The target was a DUF6894 domain-containing protein from Sphingomonadales.

Target sequence: MARFYFHIFNDETTIDEEGQELPDLAAAREAAVEAARELVCESVKKGHLNLDHRIEITGEGNARLMTVTFREAFTLTG

Starting binder sequence: SNEDSVVAIAIQLLDRIAEREGLEPGRSLAEILKDTEMRARITPDARYAEIYLRIKGVPTANVYFLERIDNEWRVVDEKELPVQ

The two are predicted to dock like this:
Amino acid sequence: MARFYFHIFNDETTIDEEGQELPDLAAAREAAVEAARELVCESVKKGHLNLDHRIEITGEGNARLMTVTFREAFTLTG
Amino acid sequence: SNEDSVVAIAIQLLDRIAEREGLEPGRSLAEILKDTEMRARITPDARYAEIYLRIKGVPTANVYFLERIDNEWRVVDEKELPVQ
């Protein structure tokens, strides 16, 4: 278990000061993917989308661990 | 970007399909998107695009043909395909 922080960089920047206790980084990544999917849908309903918007995952001491872009939040093939 | 615009249209079309199929409000758009096979192709010259949407559990898939006119992407045709 570790505490992970999920900072949202979309039309506004939202810094997560509370964080969430999760088993590992893989669980943190999955939580971020789910949150990004919700944000993608909200953005589309508001009439815009930027697939380069992202959630950044940090650990204790603001250690940068991973970035999940909105593009990564769903399966898209060509 | 062109990708942003085409994907936004694809998700808007998905919402319309989900409503037509009676999936909402029982499932949110995000839940439906998670269970959707989505393909999007944009031609190299960014003049034409094709969207394919198949929702898990729905017996048909939908293909949409788009054209960029005056820097706006528009659906110009569509086909419904049975799922085999």

Nothing was measured in a laboratory: the structures were computed, and each effect was judged from the predicted interface.

The first candidate made four mutations in the starting binder: A to P at position 8, I to A at 11, L to N at 33 and R to F at 41. It was a much poorer predicted binder, and the starting design remained the template. In that design, A8 and I11 of the first helix rested on target L49 and V44, L33 of the second helix on target R37 and F74, and R41 of the first strand on target G78. The candidate could not be placed reliably. Proline may have distorted the helix, while alanine and asparagine offered less hydrophobic surface.

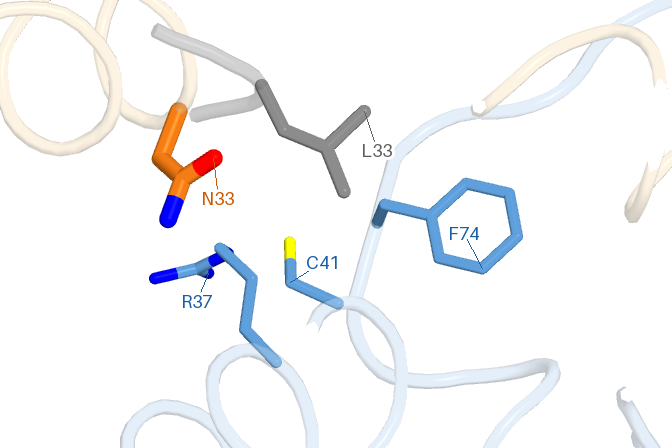
L to N at position 33, overlaid on the template's pose near target R37, C41 and F74, with the old side chain gray, the new one orange and target residues blue. The close-ups each come from a single predicted structure, whose polar contacts are dashed; the discussion ignores those that don't recur across predictions.

The next candidate combined D to L at position 4, Q to E at 12, L to R at 29 and R to Y at 41. Predicted binding was greatly reduced. Binder D4 had touched target L49 and N50 and hydrogen-bonded to the backbone of L51, a bond that leucine's side chain cannot make. Binder Q12 had met target V44, and L29 had lain against target C41 and K45, where arginine risked charge repulsion. No dependable structure emerged to separate these effects.

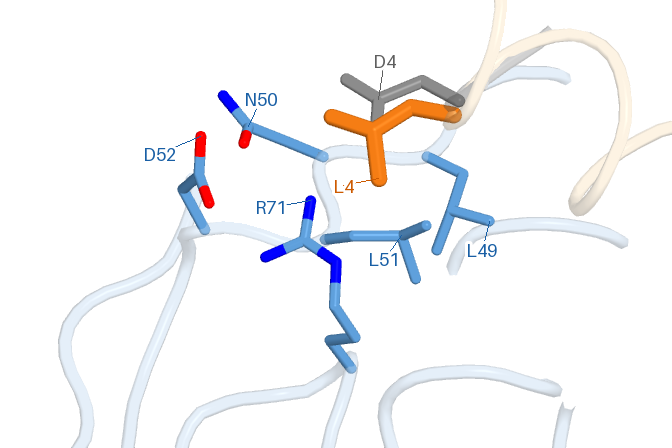
D to L at position 4, overlaid on the template's pose near target L49, N50 and L51.

M to W at position 38 was predicted to be strongly deleterious. The methionine had sat against target F74 and L76 while its backbone hydrogen-bonded to target T77. Tryptophan kept the hydrophobic contacts but lost that pairing. The binder also shifted, separating its E3, A8 and A30 from target L51, L49 and R37, respectively. The large ring probably did not fit with the two backbones held close.

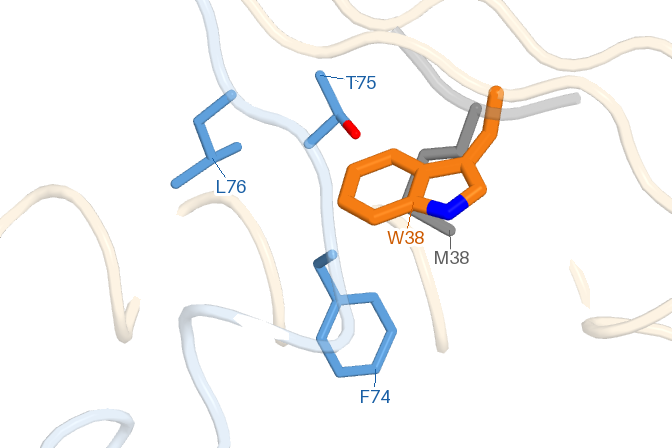
M to W at position 38 beside target F74, T75 and L76, with the template overlaid on the new pose.

E to N at position 3 was predicted to destabilize the complex severely. In the first helix, E3 had leaned on target L51 and formed a salt bridge with target R71. Asparagine is shorter and uncharged, so losing that bridge was a plausible cause, although the new binding mode was too uncertain to confirm it.

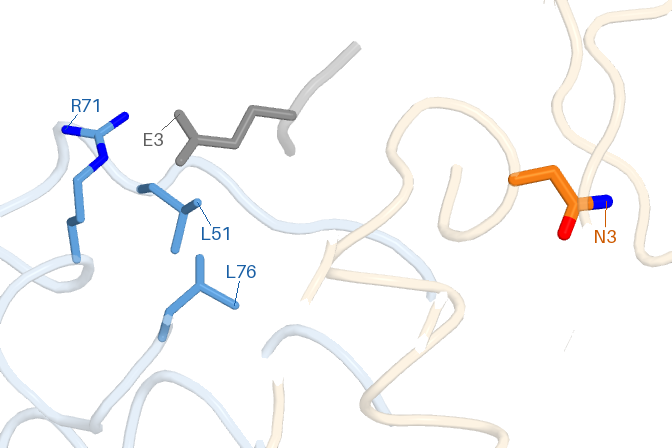
E to N at position 3, overlaid on the template's pose near target L51, R71 and L76.

Another candidate carried E to Q at position 3, A to Q at 30, L to F at 33 and R to L at 39. It was a far poorer predicted binder. Glutamine at 3 again removed the charge facing target R71. Binder A30 had nestled against target R37 and E38, and binder R39 had touched target T77. The larger residues at 30 and 33 may have crowded the target helix, but the model found no convincing arrangement.

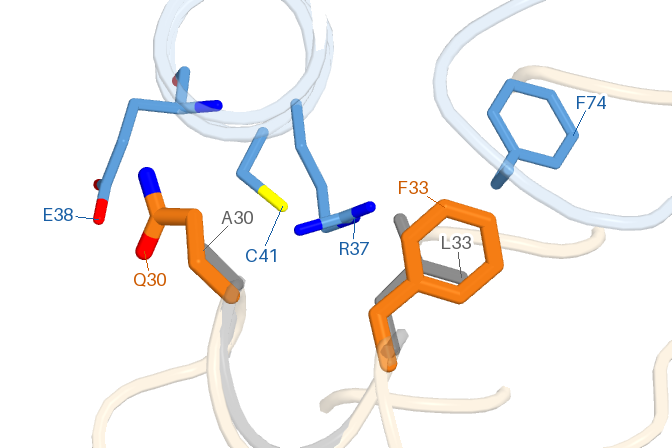
L to F at position 33 and A to Q at 30, overlaid on the template's pose near target R37, E38 and F74.

With E to D at position 3, L to F at 33, M to Y at 38 and R to E at 39, predicted binding fell sharply. The binder adopted another pose, in which none of these positions kept consistent contact with the target. Aspartate preserved the charge at 3 with less reach, and aromatic rings replaced both flexible side chains facing target F74. Any of these could have displaced the binder.

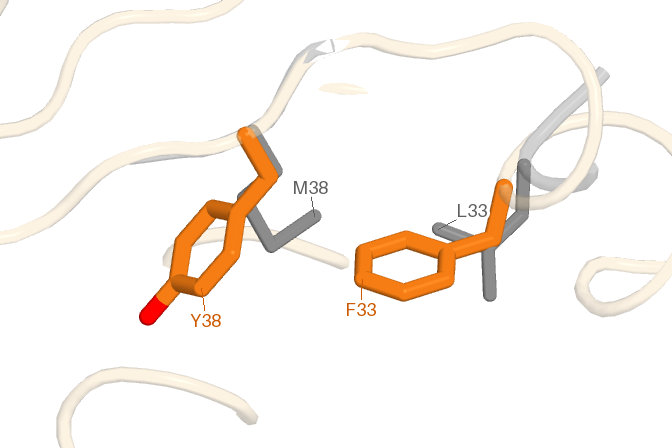
M to Y at position 38 and L to F at 33, with the template overlaid on the new pose and no target residue near enough to draw.

D to E at position 4, Q to H at 12, S to N at 28 and M to G at 38 were together predicted to be highly deleterious. The binder's position became uncertain. Glycine removed the side chain covering target F74 and L76, and the longer glutamate may have spoiled the hydrogen bond to target L51. Histidine altered the contact facing target V44, whereas S28, in a binder loop, had no regular partner to lose.

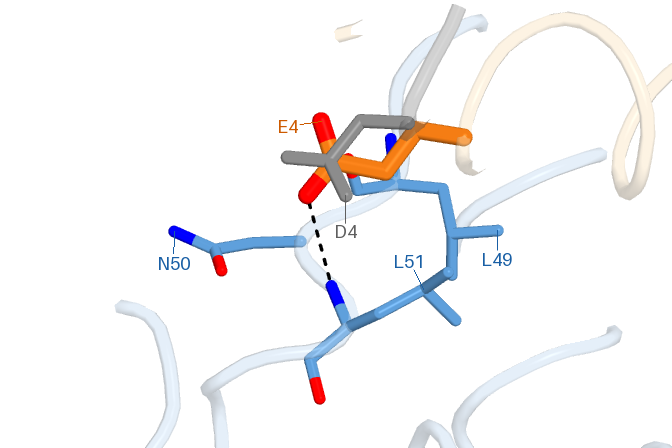
D to E at position 4 beside target L49, N50 and L51.

D to T at position 4 gave a much poorer predicted binder. Threonine touched target L49 and L51 but lost both the N50 contact and the hydrogen bond to L51's backbone. Along the same helix, binder E3, V7 and A8 left target L51, F74 and L49, respectively, while binder I11 reached F74. This suggested that aspartate helped seat the whole helix against the target loop.

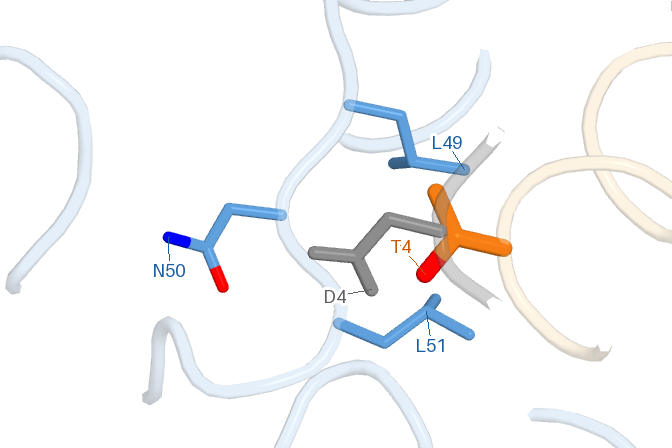
D to T at position 4 beside target L49, N50 and L51.

The following candidate had D to E at position 4, A to E at 8, I to A at 11 and M to E at 38. The set was predicted to destabilize the complex greatly, and it yielded no trustworthy pose. Positions 8 and 38 had faced target L49, F74 and L76, hydrophobic surroundings where burying a charge is costly. The longer acid at 4 and reduced cover for target V44 may also have contributed.

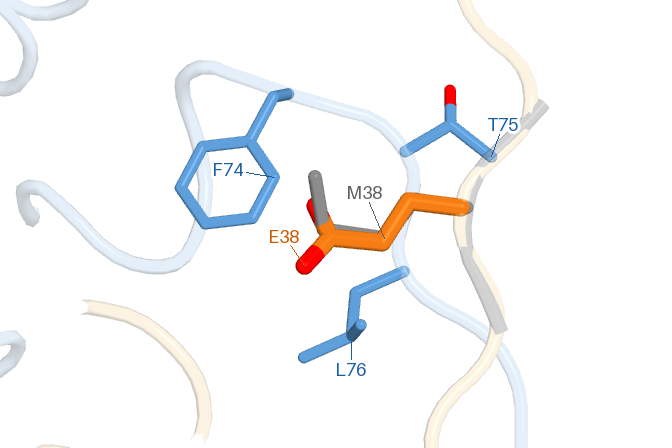
M to E at position 38, overlaid on the template's pose near target F74, T75 and L76.

A to I at position 30 reduced predicted binding drastically. Alanine's methyl group had fitted against target R37 and E38, where the binder's second helix met a target helix. With isoleucine, the model could not settle on a placement. The likeliest explanation was too little room for a bulky, branched side chain.

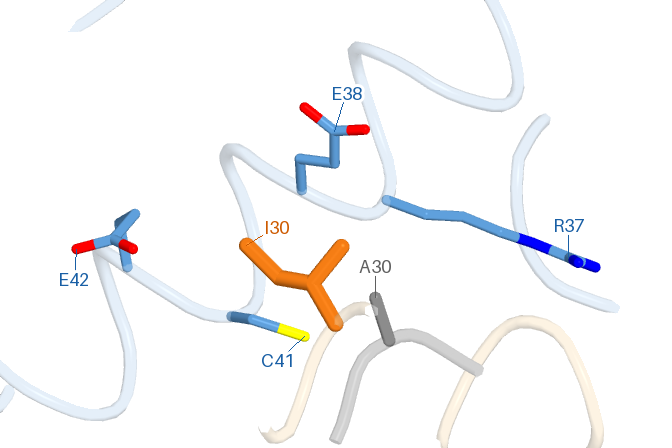
A to I at position 30 beside target R37, E38 and C41.

K to Y at position 34 was predicted to be beneficial, and this candidate became the template. The lysine, in the second helix, had put its positive charge next to target R37. Tyrosine kept the contact without the like charge, probably easing repulsion. Binder M38 also gained a backbone hydrogen bond with target T75, extending the strand pairing, although binder L29 left target K45 and binder R39 drew back from target T77.

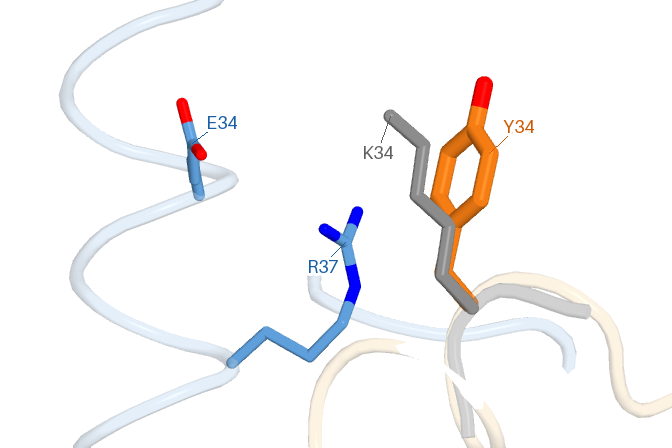
K to Y at position 34 beside target E34 and R37.

L to Y at position 33 was predicted to be severely deleterious. Leucine had fitted against target R37 and F74, and with tyrosine no reliable complex was modelled. Although tyrosine had been accepted one residue away, this site seemed too confined for a rigid ring with a polar tip.

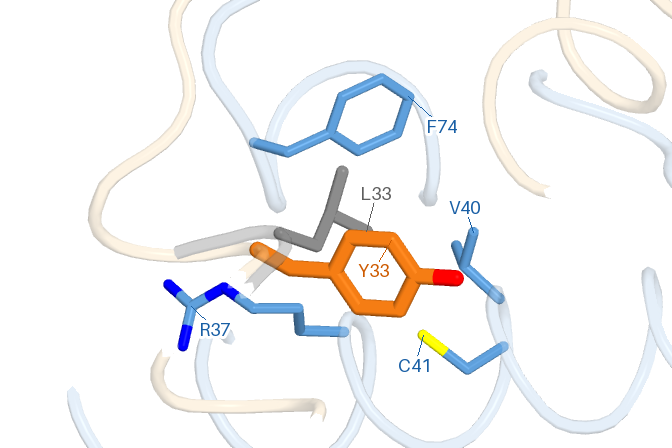
L to Y at position 33, overlaid on the template's pose near target R37, V40, C41 and F74.

A further candidate introduced L to W at position 33, Y to W at 34, R to Y at 39 and R to T at 41. Predicted binding was much reduced. Binder W33 added contacts with target V40 and C41, and W34 with target V33 and E34. Binder Y39 and T41 met target T75 and T77, and binder I42 paired with T77's backbone. However, the hydrogen bonds from binder M38 to target T75 and from binder R41 to target G78 vanished, and binder E3 and A8 swapped target L51 and L49 for L76 and V44. The added packing apparently did not repay this rearrangement.

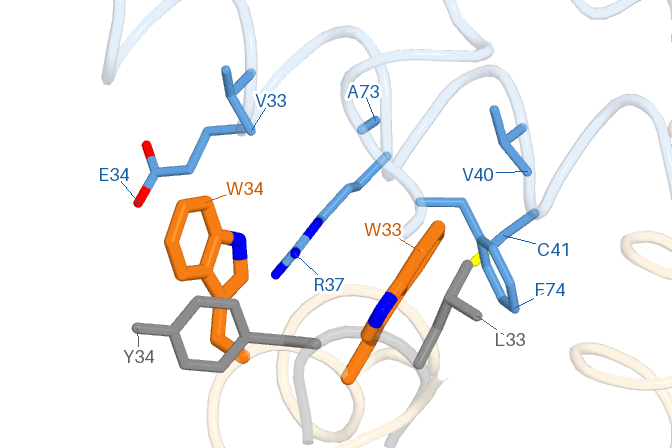
L to W at position 33 and Y to W at 34 beside target V33, R37, V40 and F74.

A to M at position 8, Q to V at 12, L to I at 29 and R to T at 41 made a far poorer predicted binder. These positions had touched target L49, V44, C41 and G78, respectively, but their new contacts could not be established. Methionine may have been too long, and valine and isoleucine, which branch near the backbone, may have fitted their helical sites less well.

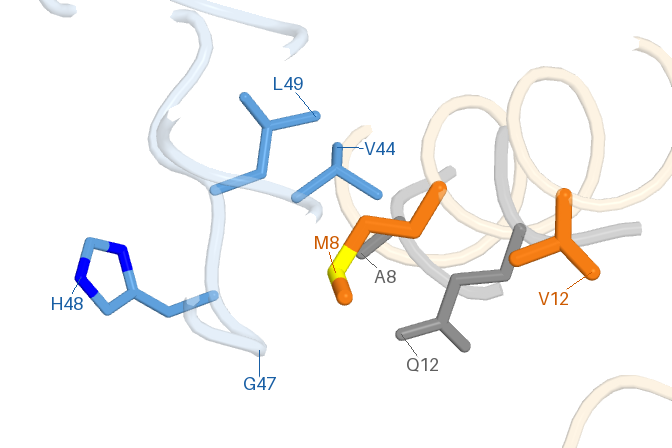
A to M at position 8 and Q to V at 12 near target V44, G47, H48 and L49.

The next candidate brought together A to V at position 8, M to I at 38, A to V at 40 and V to L at 58. It was predicted to stabilize the complex and became the template. Where alanine had touched only target L49, binder V8 also reached V44, G47 and H48. Binder I38 retained the packing and backbone bonds of methionine, and binder V40 added packing on target L76 while staying paired with T77. Binder E37 gained target T75, Q12 lost target V44, and L58 lay in a loop without lasting target contact. Compact hydrophobic groups seemed to fill spare room, though no single mutation could be credited.

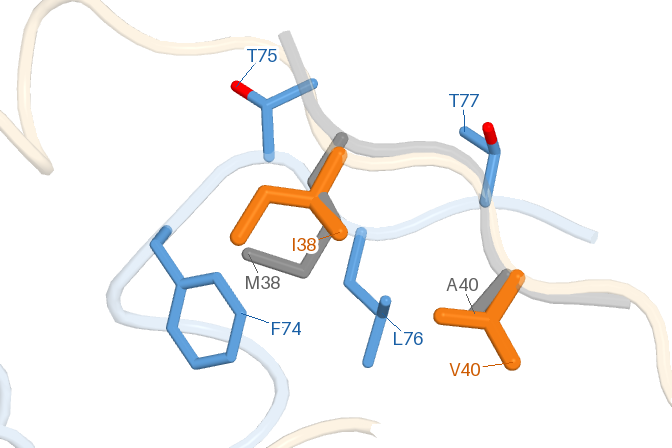
M to I at position 38 and A to V at 40 beside target F74, T75, L76 and T77.

Y to K at position 34 left predicted binding essentially unchanged, and the template kept its tyrosine. The restored lysine lay against target R37, as the ring had. The contacts did not explain why tyrosine's earlier advantage had faded; perhaps the improved packing elsewhere made this position matter less.

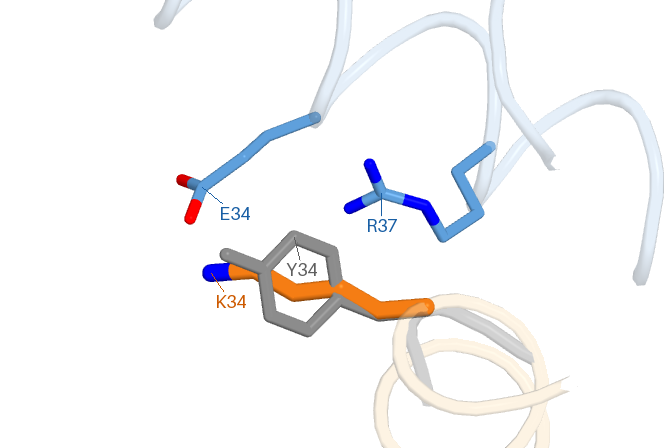
Y to K at position 34 beside target E34 and R37.

S to A at position 5, L to M at 29, Y to K at 34 and R to A at 54 were together predicted to be neutral, so the template stayed. Binder positions 5 and 54 had no persistent target contact before or after. Methionine only grazed target C41, and lysine again brought a positive charge near target R37. Neither difference appeared costly in this background.

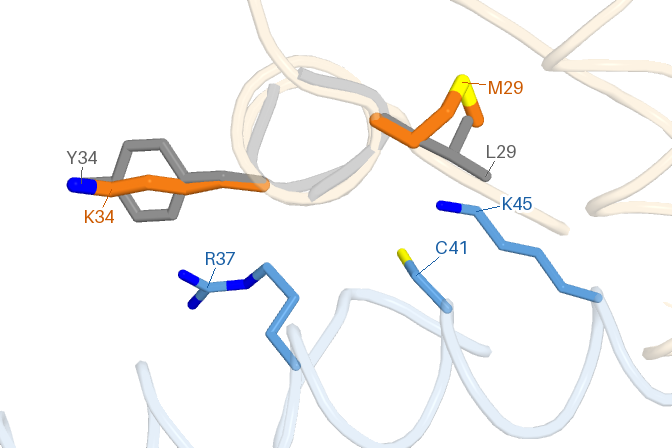
Y to K at position 34 and L to M at 29 near target R37, C41 and K45.

The best design overall carried A to V at position 8, K to Y at 34, M to I at 38, A to V at 40 and V to L at 58. It was a far better predicted binder than the starting design, with a confidently modelled interface.

Final binder sequence: SNEDSVVVIAIQLLDRIAEREGLEPGRSLAEILYDTEIRVRITPDARYAEIYLRIKGLPTANVYFLERIDNEWRVVDEKELPVQ

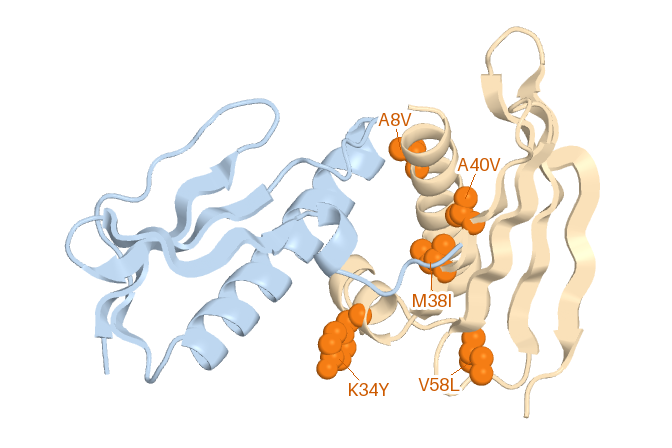
The final complex, with the target pale blue, the binder pale orange and side chains that differ from the start as orange spheres.

The predictions favored a binder that met this target with two helices and a strand. In the first helix, they favored E3 for its salt bridge to target R71 and D4 for its hydrogen bond to target L51, followed by aliphatic V7, V8 and I11 over target V44, L49, F74 and L76. In the second helix, they favored a small A30 against target R37 and E38, and L33 against target R37 and F74. Tyrosine at 34 helped initially but was later interchangeable with lysine. The favored strand paired its backbone with target T75 and T77, with compact I38 and V40 covering the neighboring hydrophobic side chains.

The clearest things to avoid were replacing the acids at 3 and 4, adding bulk at 30, and placing large aromatic rings at 33 or 38. Proline or charge at 8 and a smaller residue at 11 were also suspect, though tested only in combinations. Modest hydrophobic additions that preserved the polar anchors and strand pairing gave the best predicted binding.